# Nanobody variants against bacterial glutathione S-transferase

Target, glutathione S-transferase: MTAPFILHIVPRSAWETAQSAGSYRGDTLDTEGFIHCSTVAQVLGPANIRFHGQQDLLLLRIDAGKVRSEIIYEDCYDSGDVFPHIYGLLNLDAVTEVIDFPPNQDGSFSLPSSLRG

Starting nanobody, numbered sequentially along the chain: QLQLVESGGGLVQAGGSLRLSCTASGFAYAMGWFRQGPGKEREFVASIFVRVSITNYADSVKGRFTISRDNAKNTLYLQMNSLKSEDTAVYYCAAASRIRRGGFRLPEQYDYWGKGTRVTVSS

The predicted pose of the binder on its target:
């Protein structure tokens, strides 16, 4: 059985900053009160809407069982979908894989091969 | 249907301190303090994200005011130190049941409001 995991889309520069700082804060923790995450089934929705055409993105694979902050599945924006949110800093040892996440030629995103099956 | 009841306002000399309290009847995603002086719009004072205790302050109160919360009592506090005559206002507790962007610095981001408590700072 594979351990349950969640995904987070992050610019490379922000991830490098987090590695130097020893924890990941993200860009929404101070303005929304949590870090946005997705399941594998959900991740392409936010990717295509919020990150279309953006280069130098990473996808963090996060072991939900190793995250010290509280994870709550909720629909804060009335989107009709329940998304995982990390309520606090993300400890780096919960990140089990860092995956390059470049857009396709048309600016959309596809699921990286390492997350397929 | 979240009810907010402020207390702790009063008359205080410049340089003095007051602590405001606000008891909430239910869950809030974020809570904040705003104030309104005579003839002015409500202005942001401080906010707190309830689950993570991350705080935001207006520049005019940084270092003098502290927002905090007692989860067991479901009570929001504003500790006001080094008070100035410019701090004279009606202080309002506010709560949001939904998350919004912007650190909860704008009145439009809050769904529920208390009736206010008056703070008067005399020289």
């Amino acid at each position: 059985m594979t351990a349950p995991f969640i995904l987070h889309i992050v610019p490379r520069s922000a991830w490098e900053t987090a590695q130097s700082a020893g924890s990941y804060r993200g860009d929404t923790l101070d303005t929304e009160g949590f870090i946005h995450c997705s399941t594998v089934a959900q991740v392409l929705g936010p990717a295509n809407i919020r990150f279309h055409g953006q280069q130098d993105l990473l996808l963090l694979r996060i072991d939900a069982g190793k995250v010290r902050s509280e994870i709550i599945y909720e629909d804060c924006y009335d989107s009709g979908d329940v998304f995982p949110h990390i309520y606090g800093l993300l400890n780096l040892d919960a990140v089990t894989e860092v995956i390059d996440f470049p857009p396709n030629q048309d600016g959309s995103f596809s699921l990286p091969s390492s997350l397929r099956g | 249907q979240l009810q907010l009841v402020e207390s702790g306002g009063g008359l205080v000399q410049a340089g003095g301190s007051l602590r405001l309290s606000c008891t909430a009847s239910g869950f809030a995603y974020a809570m904040g303090w705003f104030r309104q002086g005579p003839g002015k719009e409500r202005e942001f004072v401080a906010s707190i994200f309830v689950r993570v205790s991350i705080t935001n302050y207006a520049d005019s109160v940084k270092g003098r005011f502290t927002i905090s919360r007692d989860n067991a009592k479901n009570t929001l506090y504003l500790q006001m130190n080094s008070l100035k005559s410019e701090d004279t206002a009606v202080y309002y507790c506010a709560a949001a049941s939904r998350i919004r962007r912007g650190g909860f610095r704008l009145p439009e981001q809050y769904d529920y409001w208390g009736k206010g408590t008056r703070v008067t700072v005399s020289s």

Every structure and binding outcome described here was computed rather than measured.

## Contacts around target Thr31 and Glu32

Introduced into the starting nanobody, R101P was a setback for predicted binding. Binder Arg101 had lain against target Glu32 and formed a salt bridge with it, despite the nearby positive charge of target Arg50. With proline, the complex could not be modelled reliably. Losing the charge pair or restricting the backbone may have been responsible.

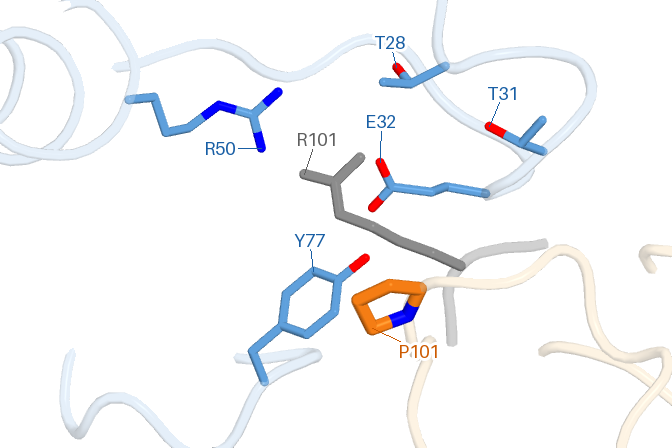
R101P near target Glu32 and Arg50, with the old side chain gray, the new one orange and target residues blue. Dashes in these pictures mark polar contacts in a single prediction; some don't hold up in repeat predictions, and the text doesn't count them.

The computed effect of F49M on binding was negative. Binder Phe49 had rested along the target stretch from Asp30 to Gly33, and the methionine candidate had no dependable placement. A flexible chain probably covered this surface less well than a flat ring.

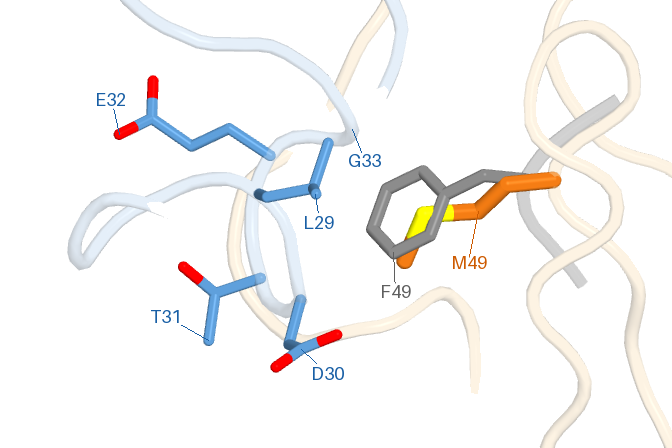
F49M beside target Leu29 through Gly33.

Following G102L, the modelled complex was about equally stable. Binder Gly102 had made a backbone hydrogen bond with target Thr31, whereas leucine kept no consistent contact, suggesting that the bond was dispensable. The starting design remained the parent.

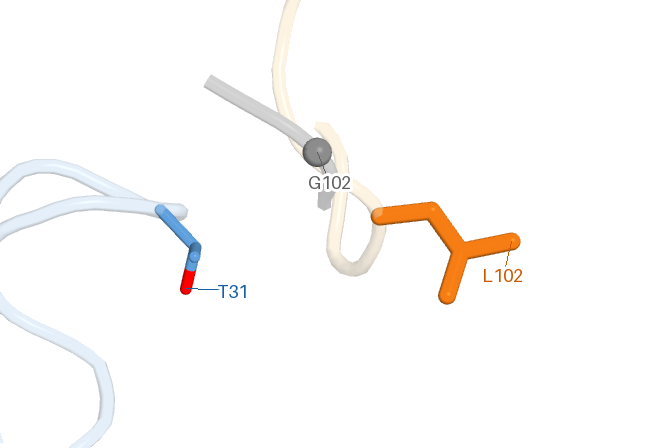
G102L with target Thr31.

## The surface around target Gly33, Phe34 and Tyr87

Together, Y29H and F104I were predicted to make the nanobody bind better, and this candidate became the parent. Binder Tyr29 had contacted target Phe34, Glu74, Cys76 and Tyr87, with a hydrogen bond to Glu74. The smaller His29 kept both aromatic neighbours and hydrogen-bonded to the backbone of target Glu32 instead. Binder Ile104 grazed target Thr31, where Phe104 had held no lasting contact, while binder Ile99 lost its packing against target Phe34, Cys76 and Tyr77. Neither substitution was tried alone, so the gain belonged to the pair.

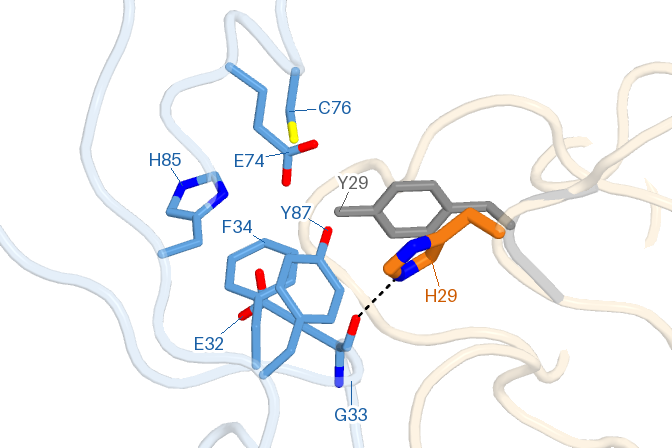
Y29H among target Glu32, Phe34, Glu74, Cys76 and Tyr87.

For F49N, the binding prediction was a large loss relative to the parent. The binder's ring had covered target Thr31, Glu32 and Gly33, and no trustworthy arrangement emerged with asparagine. A small polar amide likely could not replace that broad contact.

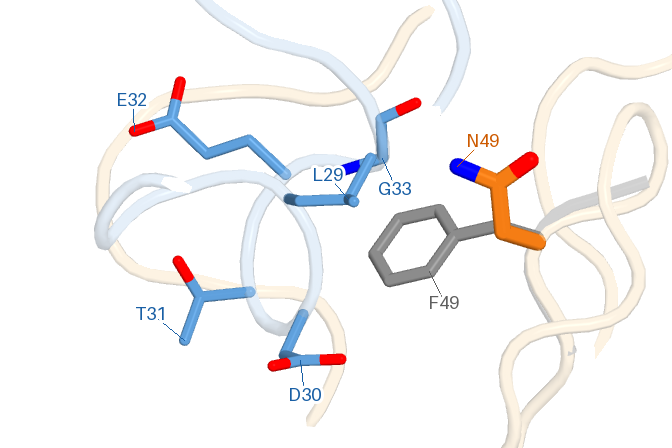
F49N laid onto the parent's pose, beside target Leu29 through Gly33.

In this parent, I99L was a neutral change for predicted binding and was not kept. Binder Ile99 had touched only target Glu32. Leucine added target Phe34, Cys76 and Tyr77, including a backbone hydrogen bond with Cys76, and binder Val52 reached target Gly33. However, binder His29 traded its hydrogen bond and aromatic neighbours for target Cys76, so gains and losses may have cancelled.

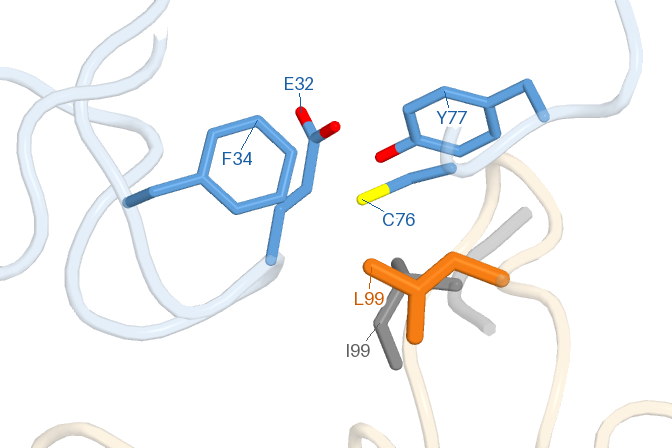
I99L with target Glu32, Phe34, Cys76 and Tyr77.

The effect of V52M on computed binding was strongly negative. Binder Val52 had sat against target Tyr87, and methionine left the binding mode uncertain. The site may have had room for a compact, branched side chain but not a longer one.

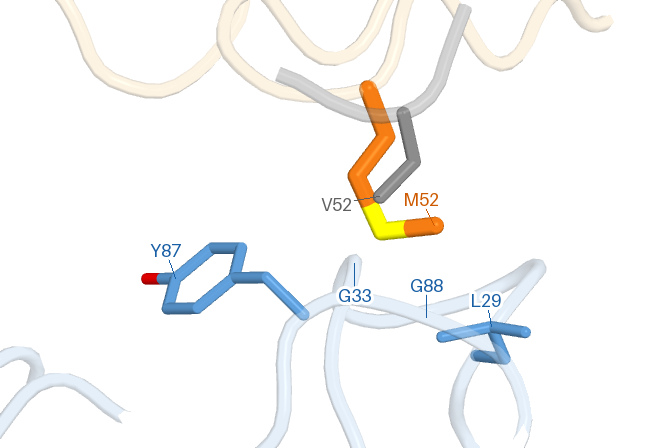
V52M near target Leu29, Gly33 and Tyr87.

## Acidic side chains and neighbouring target loops

After R51N, the complex was predicted to be far less stable. In the parent, binder Arg51 formed a salt bridge with target Glu70 and lay against Ile72 and Tyr87. The candidate yielded no reliable model, plausibly because asparagine lacked both the charge and the reach.

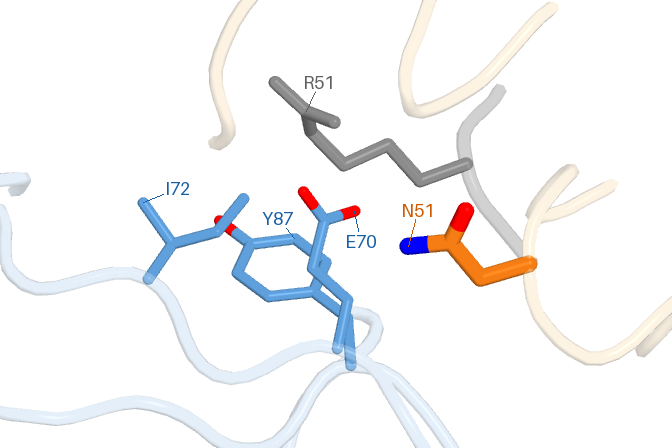
R51N with target Glu70, Ile72 and Tyr87.

R98L left the nanobody binding about as well in the prediction, and the parent was retained. Binder Arg98 had formed a salt bridge with target Asp78, while leucine found no regular partner. Binder Ile99 gained contact with target Cys76, which may have compensated, or the bridge may have contributed little.

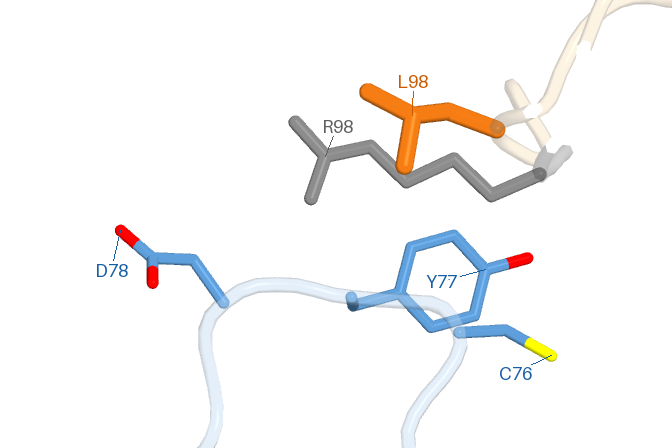
R98L near target Cys76, Tyr77 and Asp78.

When binding was computed for F49D, the result was a large loss against the parent. The binder's aromatic contact with target Thr31 through Gly33 gave way to an unresolved placement. Besides removing the ring, aspartate may have been repelled by target Asp30 and Glu32, although uncharged asparagine had also fared very poorly.

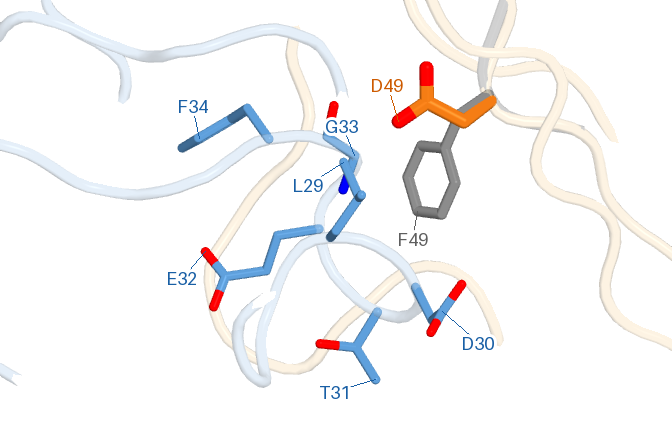
F49D laid onto the parent's pose, beside target Leu29 through Phe34.

Introducing G103S was neutral for expected binding, and it was not carried forward. Serine, like glycine, only brushed target Thr31. Binder Ile99 gained contacts with target Phe34 and Glu74, and binder Ile104 gained a backbone hydrogen bond with Thr31, but these additions brought no evident benefit.

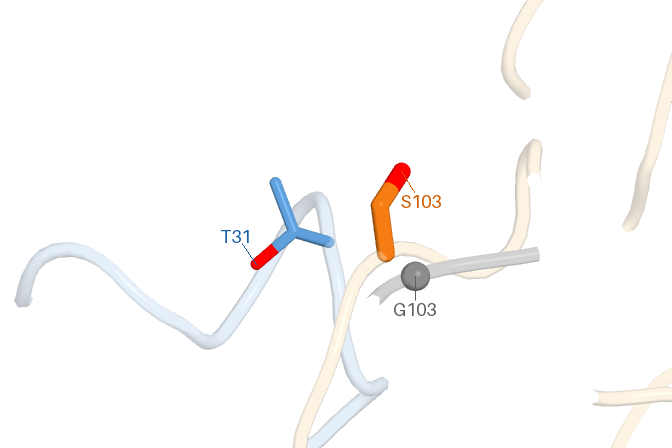
G103S with target Thr31.

The modelled effect of R100F on binding was neutral, leaving the parent unchanged. Both side chains made only glancing contact with target Tyr77, suggesting a peripheral position. A new hydrogen bond from binder Arg101 to target His36 made no apparent difference.

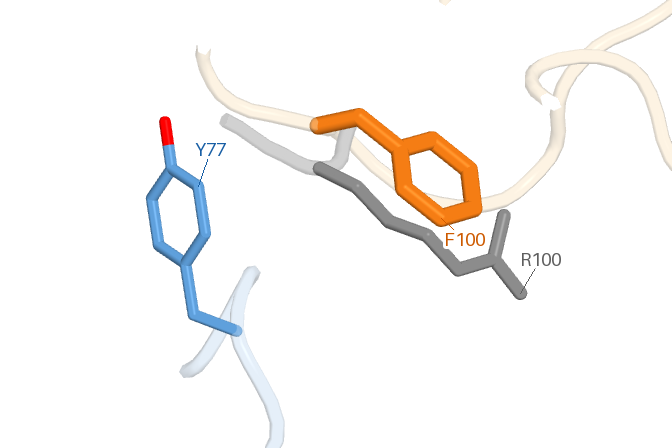
R100F with target Tyr77.

Following F49I and R101G together, the computed complex was less stable. Binder Ile49 kept contact with target Glu32 and Gly33 but lost Thr31. Glycine removed binder Arg101's packing against target Arg50 and Tyr77, along with its possible repulsion from Arg50. Elsewhere, binder His29 gained a hydrogen bond to target Tyr87, and binder Arg98 and Ile99 gained packing against target Asp78 and Phe34, respectively. The lost contacts may have outweighed these, but the cost could not be assigned to either substitution.

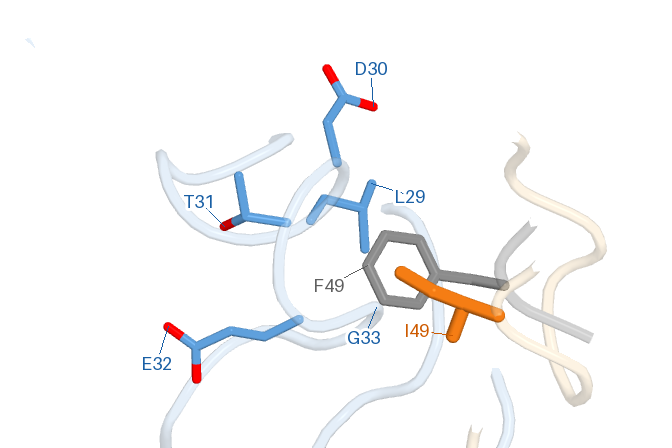
F49I beside target Leu29 through Gly33.

R51Q was predicted to make the nanobody bind far worse. Where binder Arg51 had engaged target Glu70, Ile72 and Tyr87, glutamine gave no credible bound arrangement. Its extra length over asparagine was no remedy, which pointed to a need for arginine's charge, its full reach or both.

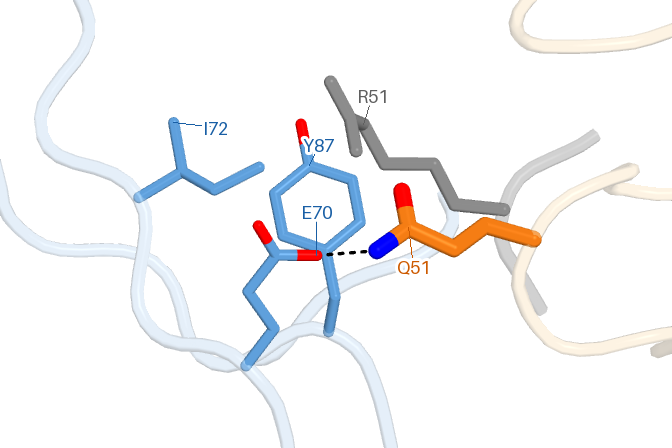
R51Q with target Glu70, Ile72 and Tyr87.

## The binder's CDR3 loop, between target Thr31 and Tyr77

Introduced into the parent, I99P was an improvement for predicted binding and was carried forward. Binder Pro99 exchanged isoleucine's contact with target Glu32 for Phe34, Cys76 and Tyr77, and binder Arg98 gained a hydrogen bond to the Cys76 backbone. Leucine had reached the same patch without benefit, so proline may have helped by stiffening the loop or by sparing the contacts of binder His29.

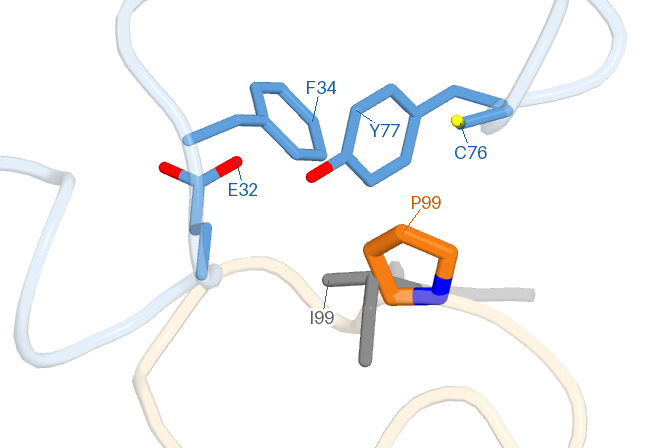
I99P with target Glu32, Phe34, Cys76 and Tyr77.

The effect of G103D on computed binding was positive, and the substitution was kept. Aspartate merely skimmed target Thr31, as glycine had, so its own contacts did not explain the gain. Binder Arg101 gained packing against target His36 and a hydrogen bond to Tyr77. Binder Pro99 swapped target Tyr77 for Glu74, and binder Arg98 lost its bond to target Cys76. The benefit may have come indirectly, through a loop adjustment.

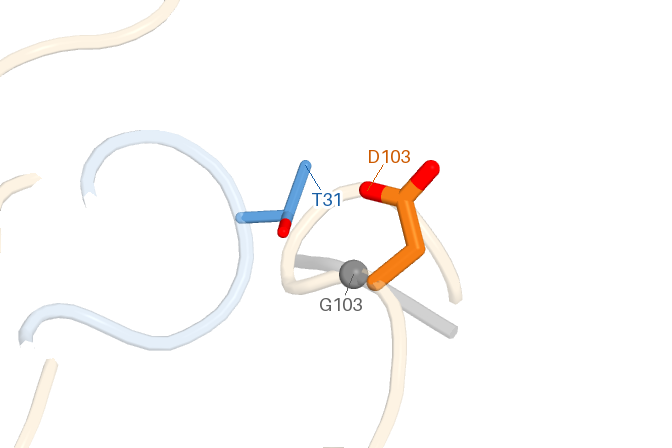
G103D with target Thr31.

## The whole interface

The best design carried Y29H, I99P, G103D and F104I. It was predicted to bind far better than the starting nanobody, and its interface was modelled with confidence.

Its sequence: QLQLVESGGGLVQAGGSLRLSCTASGFAHAMGWFRQGPGKEREFVASIFVRVSITNYADSVKGRFTISRDNAKNTLYLQMNSLKSEDTAVYYCAAASRPRRGDIRLPEQYDYWGKGTRVTVSS

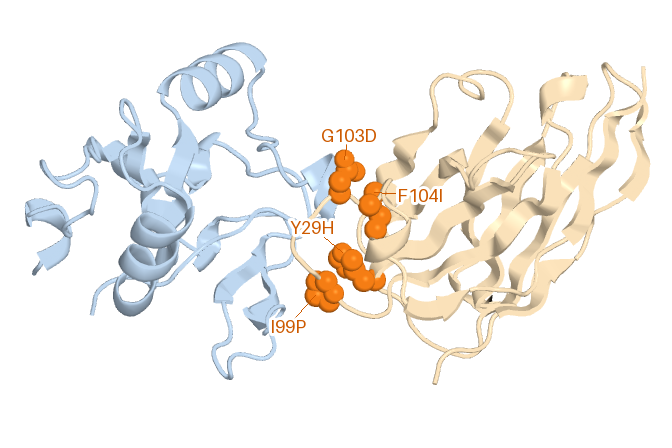
The final complex, with the target pale blue, the binder pale orange and the side chains that differ from the start as orange spheres.

The predictions favored a binder with an aromatic ring at position 49 along target Asp30 through Gly33, an arginine at 51 spanning target Glu70, Ile72 and Tyr87, and a compact valine at 52 against Tyr87. They also favored binder His29 and Ile104 as a pair, proline at 99 against target Phe34 and, with that proline present, aspartate at 103. Binder positions 98, 100 and 102 each tolerated the one hydrophobic replacement tried.

The changes to avoid, by the same predictions, were small polar or acidic residues at binder position 49, neutral amides at 51 and methionine at 52. Methionine at 49, proline at 101 and the pairing of Ile49 with Gly101 were also disfavored, though less severely.